# Substitutions in a minibinder against a Solitalea CpeT/CpcT family protein

The starting design was a 68-residue, three-helix minibinder that lay across several strands, their neighbouring loops and a helix of its target, a CpeT/CpcT family (DUF1001) protein from Solitalea. All structures and binding effects described here were computed, not measured, and should be read as predictions.

Target sequence: MKKLIVVVLLIMSVNASYAQKLSKELKQLKENLSGRFTNEDQARFNPSYKPQSFIMKQILLENPDGLWMYGELASVDSVKFPKKQFIWHFQQVDQNRFAAQIFQLNDPKSFVNDWQKKIPLQGITEAMMVKELCPLYLVRKTMIEFTGATREKFCRPVKDGKIAYKTIELYSSESTLMYWERGYNASDKLVDGPEQAGDIFRKIEQFK

Starting binder sequence: MKKLSKKEKEEIMKIAYSLFENFMKFHRKNFERIWSDDDDDWPYSHAAKAMRAFVKLQKILDKLEKRR

Here is the predicted structure of the unmutated complex.
């Protein structure tokens, strides 16, 4: 009887630890990215940038294989009608290095504005997500700061027609996200995204 | 502590955005070496340091802003 109780307690401990286990570093990345952000100051000072809302919130809290975040990108005037919906999955490689994968939703319409829920995307399964061929590599530079980038031409969106590959660069702190996405054609000519610097998003609302 | 007007803060931030945007334009693909063991810290360290300085400046100006 006591041995059975110990085995049950060990099984429960493993499951609980597995379900709640983000490393300290991934927890900091979650805290940095969780929230609502805007680049309105940037867009006001440089009209070549469009004023946008960027929103991210943790999902799949029971999944033991890293940090999952759901995000929406919209015009600041149309937050309820996002231009993009996406999922980022972060996995820690070592103390300071992280790999990220980007996923799209098969049926994004059923999840519009789900960031308003305490736990977005309840009931989502892997069959409902499509992995983009766009590996992203992050490094923790300080206790709170992360940088990230794609490598060479390896970020290749599945179907855009005009874009042969993308580059992505990012910087994340507790209050700020710089996100620089550019698209290039097969002749290495910039055809999408800002030439100078990425969008500089300031956090205006922190999620729990 | 001397406080800034809203207009002074806006002028300083406009300059800061312009400097940062032009700095990033002249850099090579600084972030591509992000997982490198290379002791040469320059490509990605300078981009990160520039962004950190930009964030710190903004926080300082927010604190110094006059509320009128």
């Amino acid at each position: 009887m006591k041995k059975l109780i110990v085995v049950v307690l060990l099984i429960m401990s493993v499951n609980a630890s597995y379900a709640q286990k983000l490393s300290k570093e991934l927890k900091q990345l979650k805290e940095n990215l969780s929230g609502r952000f805007t680049n309105e100051d940037q867009a006001r000072f440089n009209p070549s940038y469009k004023p946008q809302s960027f929103i991210m919130k943790q999902i799949l809290l029971e999944n033991p294989d890293g940090l999952w975040m759901y995000g929406e990108l919209a015009s600041v005037d149309s937050v309820k009608f996002p231009k993009k919906q996406f999922i980022w999955h972060f996995q820690q490689v070592d103390q300071n290095r992280f790999a990220a994968q980007i996923f799209q939703l098969n049926d994004p319409k059923s999840f519009v504005n789900d960031w308003q829920k305490k736990i977005p995307l309840q009931g989502i399964t892997e069959a409902m997500m499509v992995k983009e061929l766009c590996p992203l590599y992050l490094v923790r530079k300080t206790m709170i700061e992360f940088t990230g980038a794609t490598r060479e031409k390896f970020c290749r969106p599945v179907k855009d027609g005009k874009i042969a590959y993308k580059t992505i660069e990012l910087y994340s702190s507790e209050s700020t996200l710089m996100y620089w996405e550019r698209g290039y054609n097969a002749s290495d000519k910039l055809v999408d995204g800002p030439e100078q610097a990425g969008d500089i998003f300031r956090k205006i609302e922190q999620f729990k | 502590m001397k406080k800034l007007s809203k207009k002074e803060k806006e002028e300083i931030m406009k300059i800061a955005y312009s400097l940062f945007e032009n700095f990033m334009k002249f850099h090579r693909k600084n972030f591509e070496r992000i997982w490198s063991d290379d002791d040469d810290d320059w490509p990605y360290s300078h981009a990160a340091k520039a962004m950190r300085a930009f964030v710190k400046l903004q926080k300082i100006l927010d604190k110094l802003e006059k509320r009128r």

On binder helix 1, E10, M13, K14 and Y17 gathered around target F45, and E10 formed a salt bridge with target R44. Further along, binder E21 hydrogen-bonded to target Q42 and N46, and binder M24 met target W180 and A197. Helix 2 set F31, I34 and W35 against a surface that included target R97, T147 and E169. Helix 3 placed M51 on target Y171 and M178 and F54 on target I200, with salt bridges from binder R52 to target E145 and from binder D62 to target R202.

Each trial was compared with the current lead, the best design up to that point.

## 1. K14T and I34V

With K14T and I34V together, computed binding went down. Binder K14 had rested against target F45, and binder I34 against target T147 and G148. The variant could not be placed reliably on the target, so its contacts were unknown. Both substitutions shortened an interface side chain, and threonine suits a helix less well than lysine, so either could have contributed. The starting design remained the current lead.

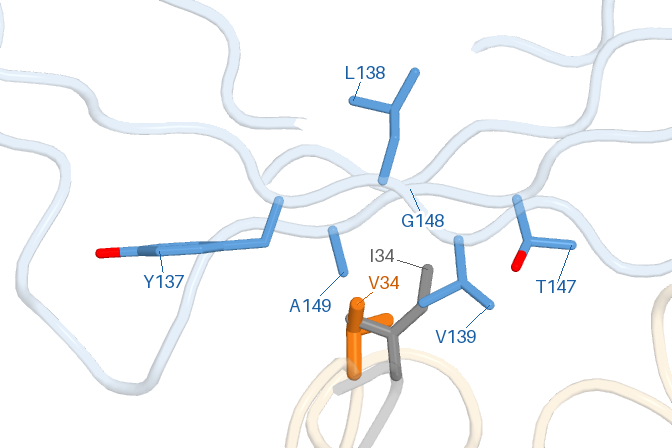
Binder I34V near target Y137, V139, T147 and G148, with the old side chain in gray, the new one in orange and target residues in blue. Dashes in these pictures mark polar contacts in a single prediction; only those that persist from model to model count as bonds in the text.

## 2. M51Q and F54K

Computed binding fell sharply with M51Q and F54K, and neither was kept. Binder M51 had covered target Y171 and M178, while binder F54 lay against target I200. No dependable binding geometry emerged for the variant. A polar amide and a charged amine are costly to remove from water, so they probably made poor partners for this largely hydrophobic surface, although their separate effects were unknown.

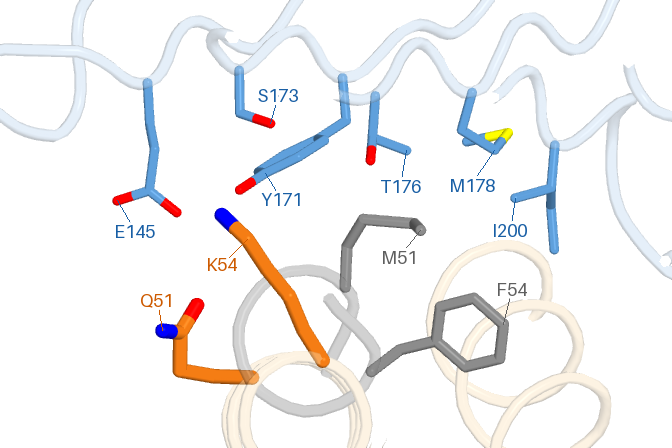
Binder M51Q and F54K, with the variant superimposed on the earlier pose, near target Y171, T176, M178 and I200.

## 3. Y17F and F31I

Y17F with F31I left computed binding about the same, so the current lead stood. Binder F17 kept the tyrosine's contacts with target D41, Q42, F45 and I200, suggesting that the ring mattered more than its hydroxyl. Binder I31 lost the phenylalanine's contact with target E169, while binder K25 gained one with target E195.

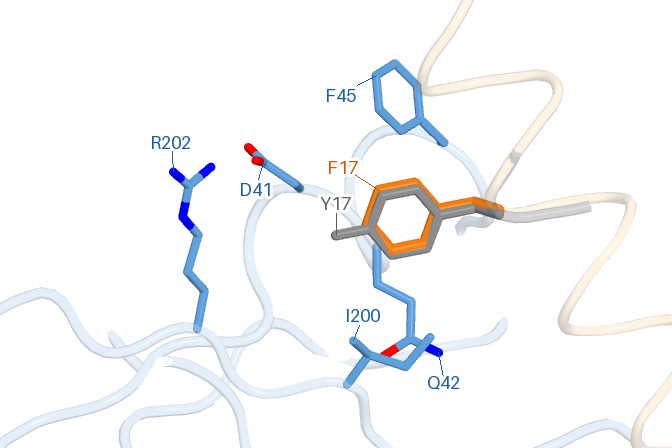
Binder Y17F among target D41, Q42, F45, I200 and R202.

## 4. E10D and A47Y

Computed binding went up with E10D and A47Y. The shorter binder D10 retained both the salt bridge to target R44 and the contact with target F45. Binder A47 had made no consistent contact, whereas Y47 just grazed target M178. Elsewhere, binder M24 also reached target M178, and binder K6 came near the similarly charged target R44.

Fuller coverage of that methionine may have helped, as may a less flexible acid in the salt bridge, but neither substitution was tested alone. Both were carried into the new current lead.

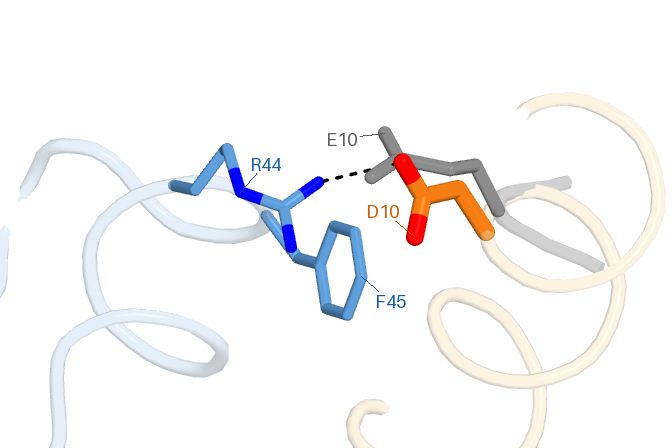
Binder E10D beside target R44 and F45.

## 5. R28K

R28K made no appreciable difference to computed binding and was not adopted. Binder R28, in the loop after helix 1, had hydrogen-bonded to target T150 and the backbone of I168, touched target T167 and formed a salt bridge with target E169. K28 held none of these, and binder M24 lost target M178.

The contacts did not explain why so much could be lost at so little cost. One possible offset was that the arginine had also sat close to the positive target R182.

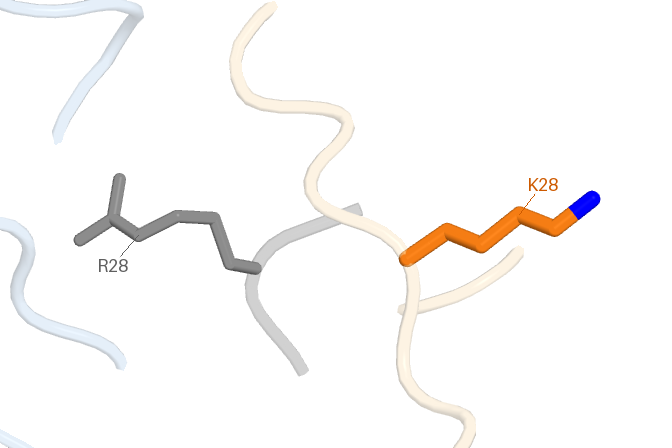
Binder R28K, with the old binder superimposed on the new pose and no target residue near enough to draw.

## 6. E21Q

The single substitution E21Q lowered computed binding and was dropped. On helix 1, binder E21 had hydrogen-bonded to target Q42 and N46. Q21 still touched target A197 and also reached Q196, but both hydrogen bonds were gone, and a contact gained between binder F31 and target E169 did not compensate. Because glutamate and glutamine are nearly the same size, the likely cause was chemical: a charged carboxylate accepts hydrogen bonds from amides more strongly than another amide does.

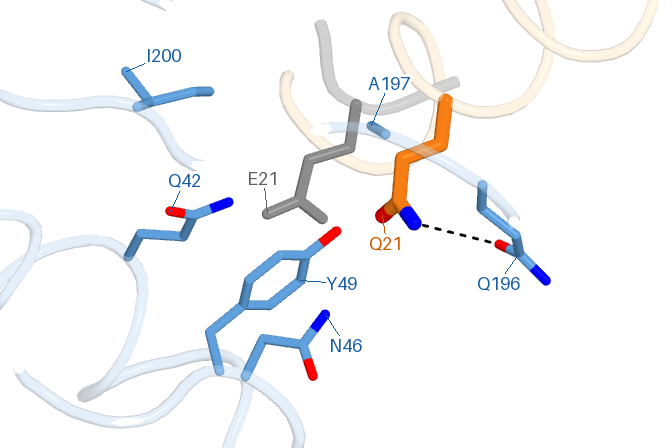
Binder E21Q with target Q42, N46, Y49, Q196 and A197.

## 7. K14V

Computed binding also went down with K14V, leaving the current lead in place. Binder V14 still touched target F45, but binder Y17 lost target D41 and binder M24 lost target M178. Lysine favors helices and can lay its long hydrocarbon stem against an aromatic ring. Valine, like the threonine in trial 1, is short and branches next to the backbone, which may have altered how helix 1 sat on the target.

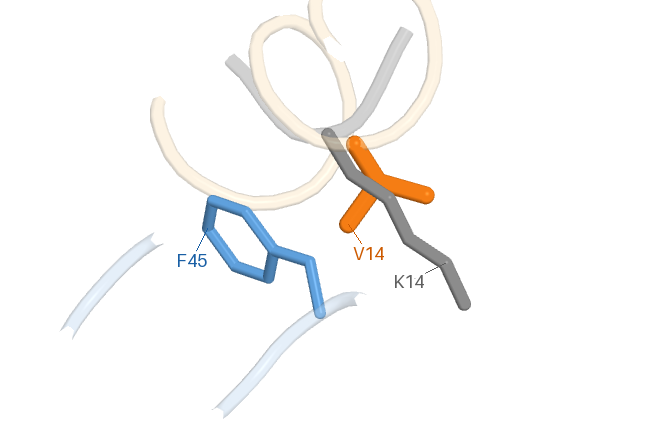
Binder K14V next to target F45.

## 8. F31M and Y44Q

After F31M and Y44Q, computed binding stayed roughly level. In the current lead, binder F31 lay across target Y137 to V139 and T147 to A149, and binder Y44 touched target K141. Neither replacement made a lasting contact, and the binder shifted on the target. Neither ring therefore seemed essential, perhaps because this part of the interface could settle in more than one way. The pair was not kept.

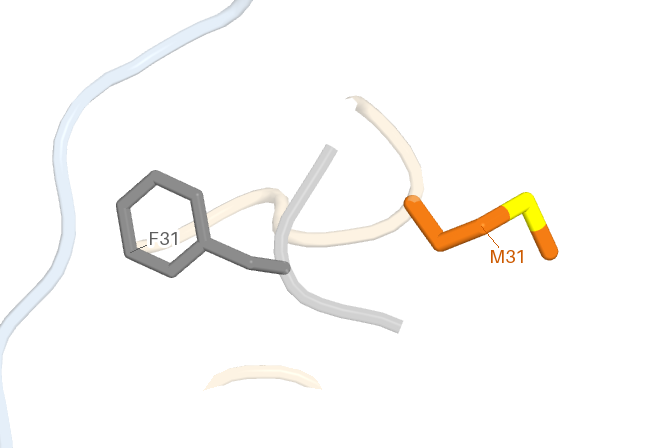
Binder F31M, with the old binder overlaid on the new pose and no target residue within drawing distance.

## 9. D10R

D10R sent computed binding down. Binder R10 kept the contact with target F45, but the salt bridge to target R44 gave way to two positive charges close together, even though binder K6 no longer sat near that arginine. Glutamate and aspartate had both paired with target R44, so the charge reversal was the likely cause. The current lead kept D10.

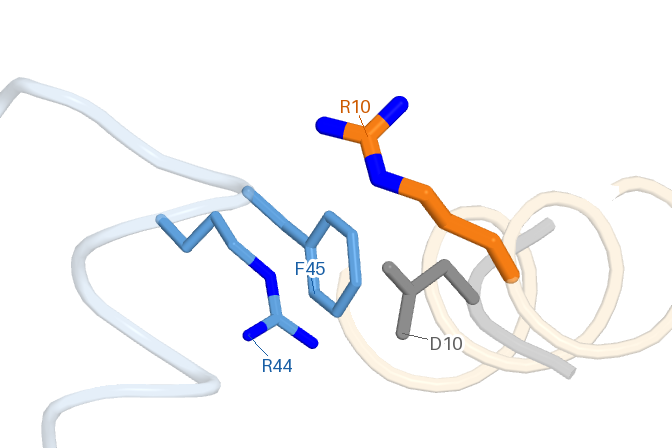
Binder D10R beside target R44 and F45.

## 10. D40M

Computed binding was essentially unchanged by D40M. This binder position lay in the acidic loop between helices 2 and 3, and neither side chain engaged the target consistently. The added hydrophobic group presumably had nothing to bury itself against. Binder M24 lost its contact with target M178 without evident cost, and the substitution was left behind.

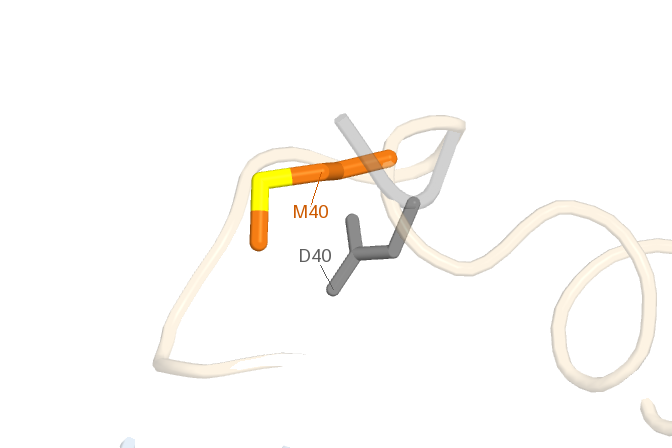
Binder D40M, with the old binder aligned to the new pose and no target residue close enough to show.

## 11. K25Y

K25Y raised computed binding and joined the current lead. At the end of helix 1, binder K25 had only brushed target W180 and Q196. Y25 lay against the target loop residues E195 and Q196 and made a backbone-to-backbone hydrogen bond with Q196, a bond also seen in the starting design.

Nearby, binder R28 exchanged its like-charge approach to target R182 for a backbone hydrogen bond. Binder F31 gained contact with target E169, and binder W35 with target T147. The broad, rigid ring probably gave the loop a better resting surface than flexible lysine had, helping neighbouring residues to settle.

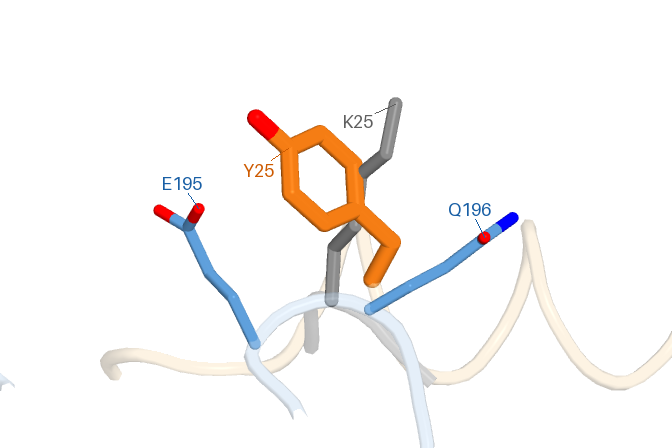
Binder K25Y near target E195 and Q196, with the old binder superimposed on the new pose.

## 12. D39L and S45D

Together, D39L and S45D left computed binding about where it was. Neither original binder residue had a regular partner. In the loop, L39 reached target Y137, V139, T147 and A149, while D45 on helix 3 lightly touched target K141. Hydrogen bonds involving backbone atoms appeared between binder W35 and target G148 and between binder D38 and target K141, but binder Y44 lost its contact with that lysine. The added contacts brought no clear benefit, for no obvious reason, and the pair was not adopted.

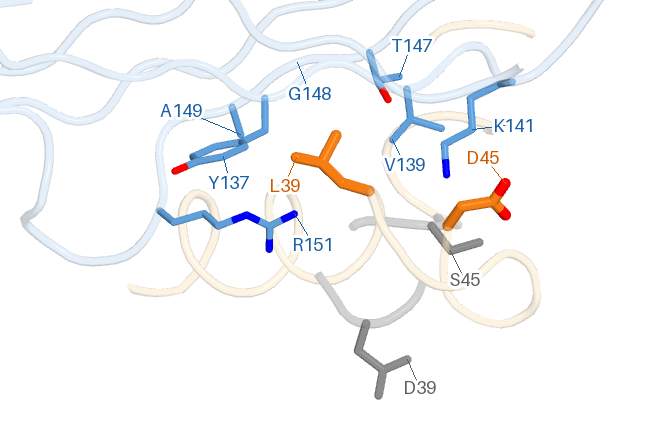
Binder D39L and S45D near target Y137, V139, K141, T147 and A149, with the old binder overlaid on the new pose.

## 13. W35G and Q58R

Computed binding dropped with W35G and Q58R, and the current lead was retained. Binder W35 had covered target T147, G148 and A149, whereas G35 had no stable contact. On helix 3, binder R58 still touched target R202 and added hydrogen bonds to target S175 and T176, but it placed a positive charge beside that arginine.

The binder shifted, and its R28 lost both the hydrogen bond to target R182 and a salt bridge to target E195. Charge repulsion was a plausible cause of the drop, but this trial could not separate the two substitutions.

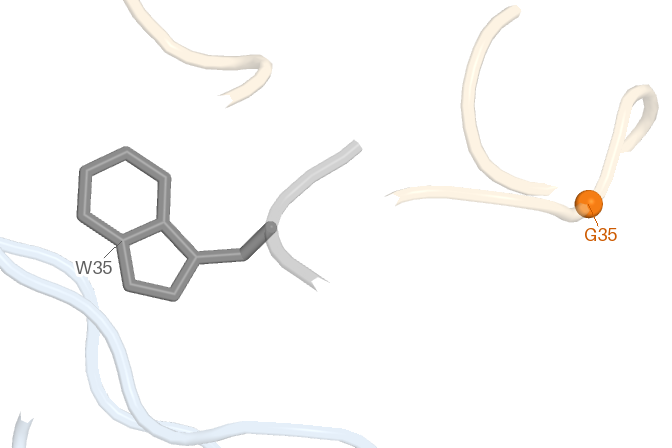
Binder W35G, with the old binder superimposed on the new pose and no target residue near enough to draw.

## 14. F31R and W35F

Combining F31R with W35F brought computed binding down, so neither was kept. Binder F31 had touched target E169 and W180, and binder W35 had lain on target T147 to A149. Neither replacement held on to the target, so R31 formed no lasting salt bridge with target E169. Binder R28 again lost its bonds to target R182 and E195, while binder W42 gained contacts with target Y137 and R151.

Isoleucine and methionine had been tolerated at binder position 31 in earlier designs. That hinted that the charge was unwelcome, although W35F may have contributed.

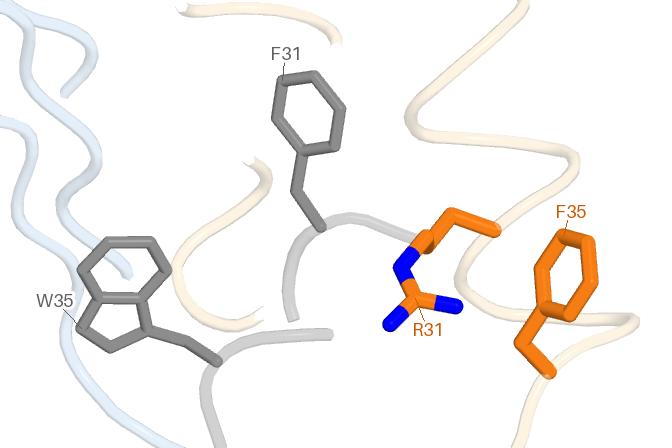
Binder W35F and F31R, with the old binder aligned to the new pose and no target residue within drawing distance.

## 15. W35G and M51F

With W35G and M51F, computed binding went up, and both entered the current lead. Binder F51 kept the methionine's partners, target Y171 and M178, now meeting them with an aromatic ring. Binder G35 only skimmed target V139 and T147 to A149, but its neighbour I34 gained a backbone hydrogen bond to target T147 and contacts with T147 and E169. Binder R28 lost its salt bridge to target E195, and binder Y44 left target K141.

Phenylalanine may have filled the hydrophobic patch better, and removing the bulky tryptophan may have let helix 2 move closer. Neither change was isolated, and the opposite result in trial 13 showed that the outcome depended on the substitution paired with W35G.

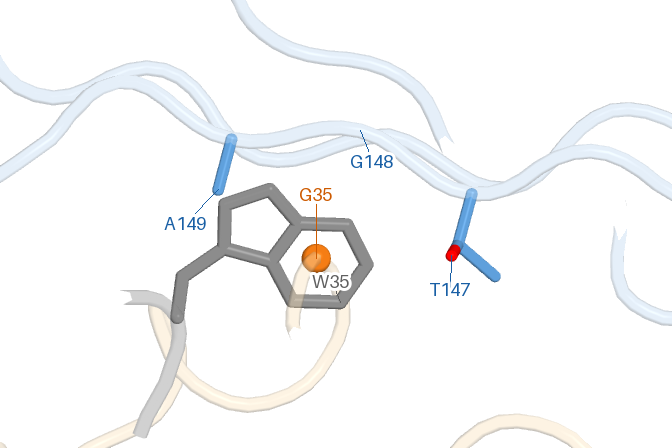
Binder W35G near target T147, G148 and A149, with the old binder overlaid on the new pose.

## The final design

The best design came from trial 15 and carried E10D, K25Y, W35G, A47Y and M51F. Its computed binding was far above that of the starting design, and its interface was predicted with confidence.

Final binder sequence: MKKLSKKEKDEIMKIAYSLFENFMYFHRKNFERIGSDDDDDWPYSHYAKAFRAFVKLQKILDKLEKRR

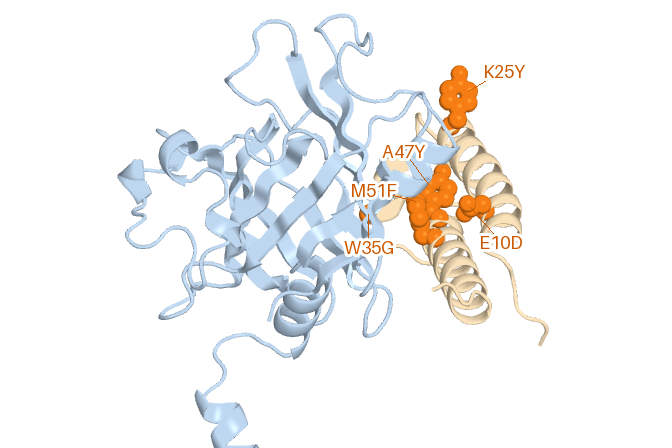
The whole final complex, with the target in pale blue, the binder in pale orange and the side chains that differ from the start as orange spheres.

## What this target wants from a binder

On binder helix 1, the predictions favored an acid at position 10 facing target R44, lysine at 14 and an aromatic ring at 17 against target F45, and glutamate at 21 for target Q42 and N46. Tyrosine at binder position 25, against target E195 and Q196, was the only substitution that raised computed binding on its own.

Over the target's strands, the predictions favored hydrophobic side chains at binder positions 51 and 54, covering target Y171, M178 and I200, with binder M24 alongside. The salt bridges from binder R52 and D62 to target E145 and R202 were present in both the starting and final designs but were never tested. Helix 2 and the following loop seemed more permissive: binder position 31 tolerated other hydrophobic residues, and glycine served at 35 when paired with F51.

The predictions argued against a positive charge facing target R44, short branched residues at binder position 14 and a neutral amide at 21. Paired substitutions also cautioned, less conclusively, against polar or charged residues at binder positions 51 and 54 and against arginine at 31 or 58.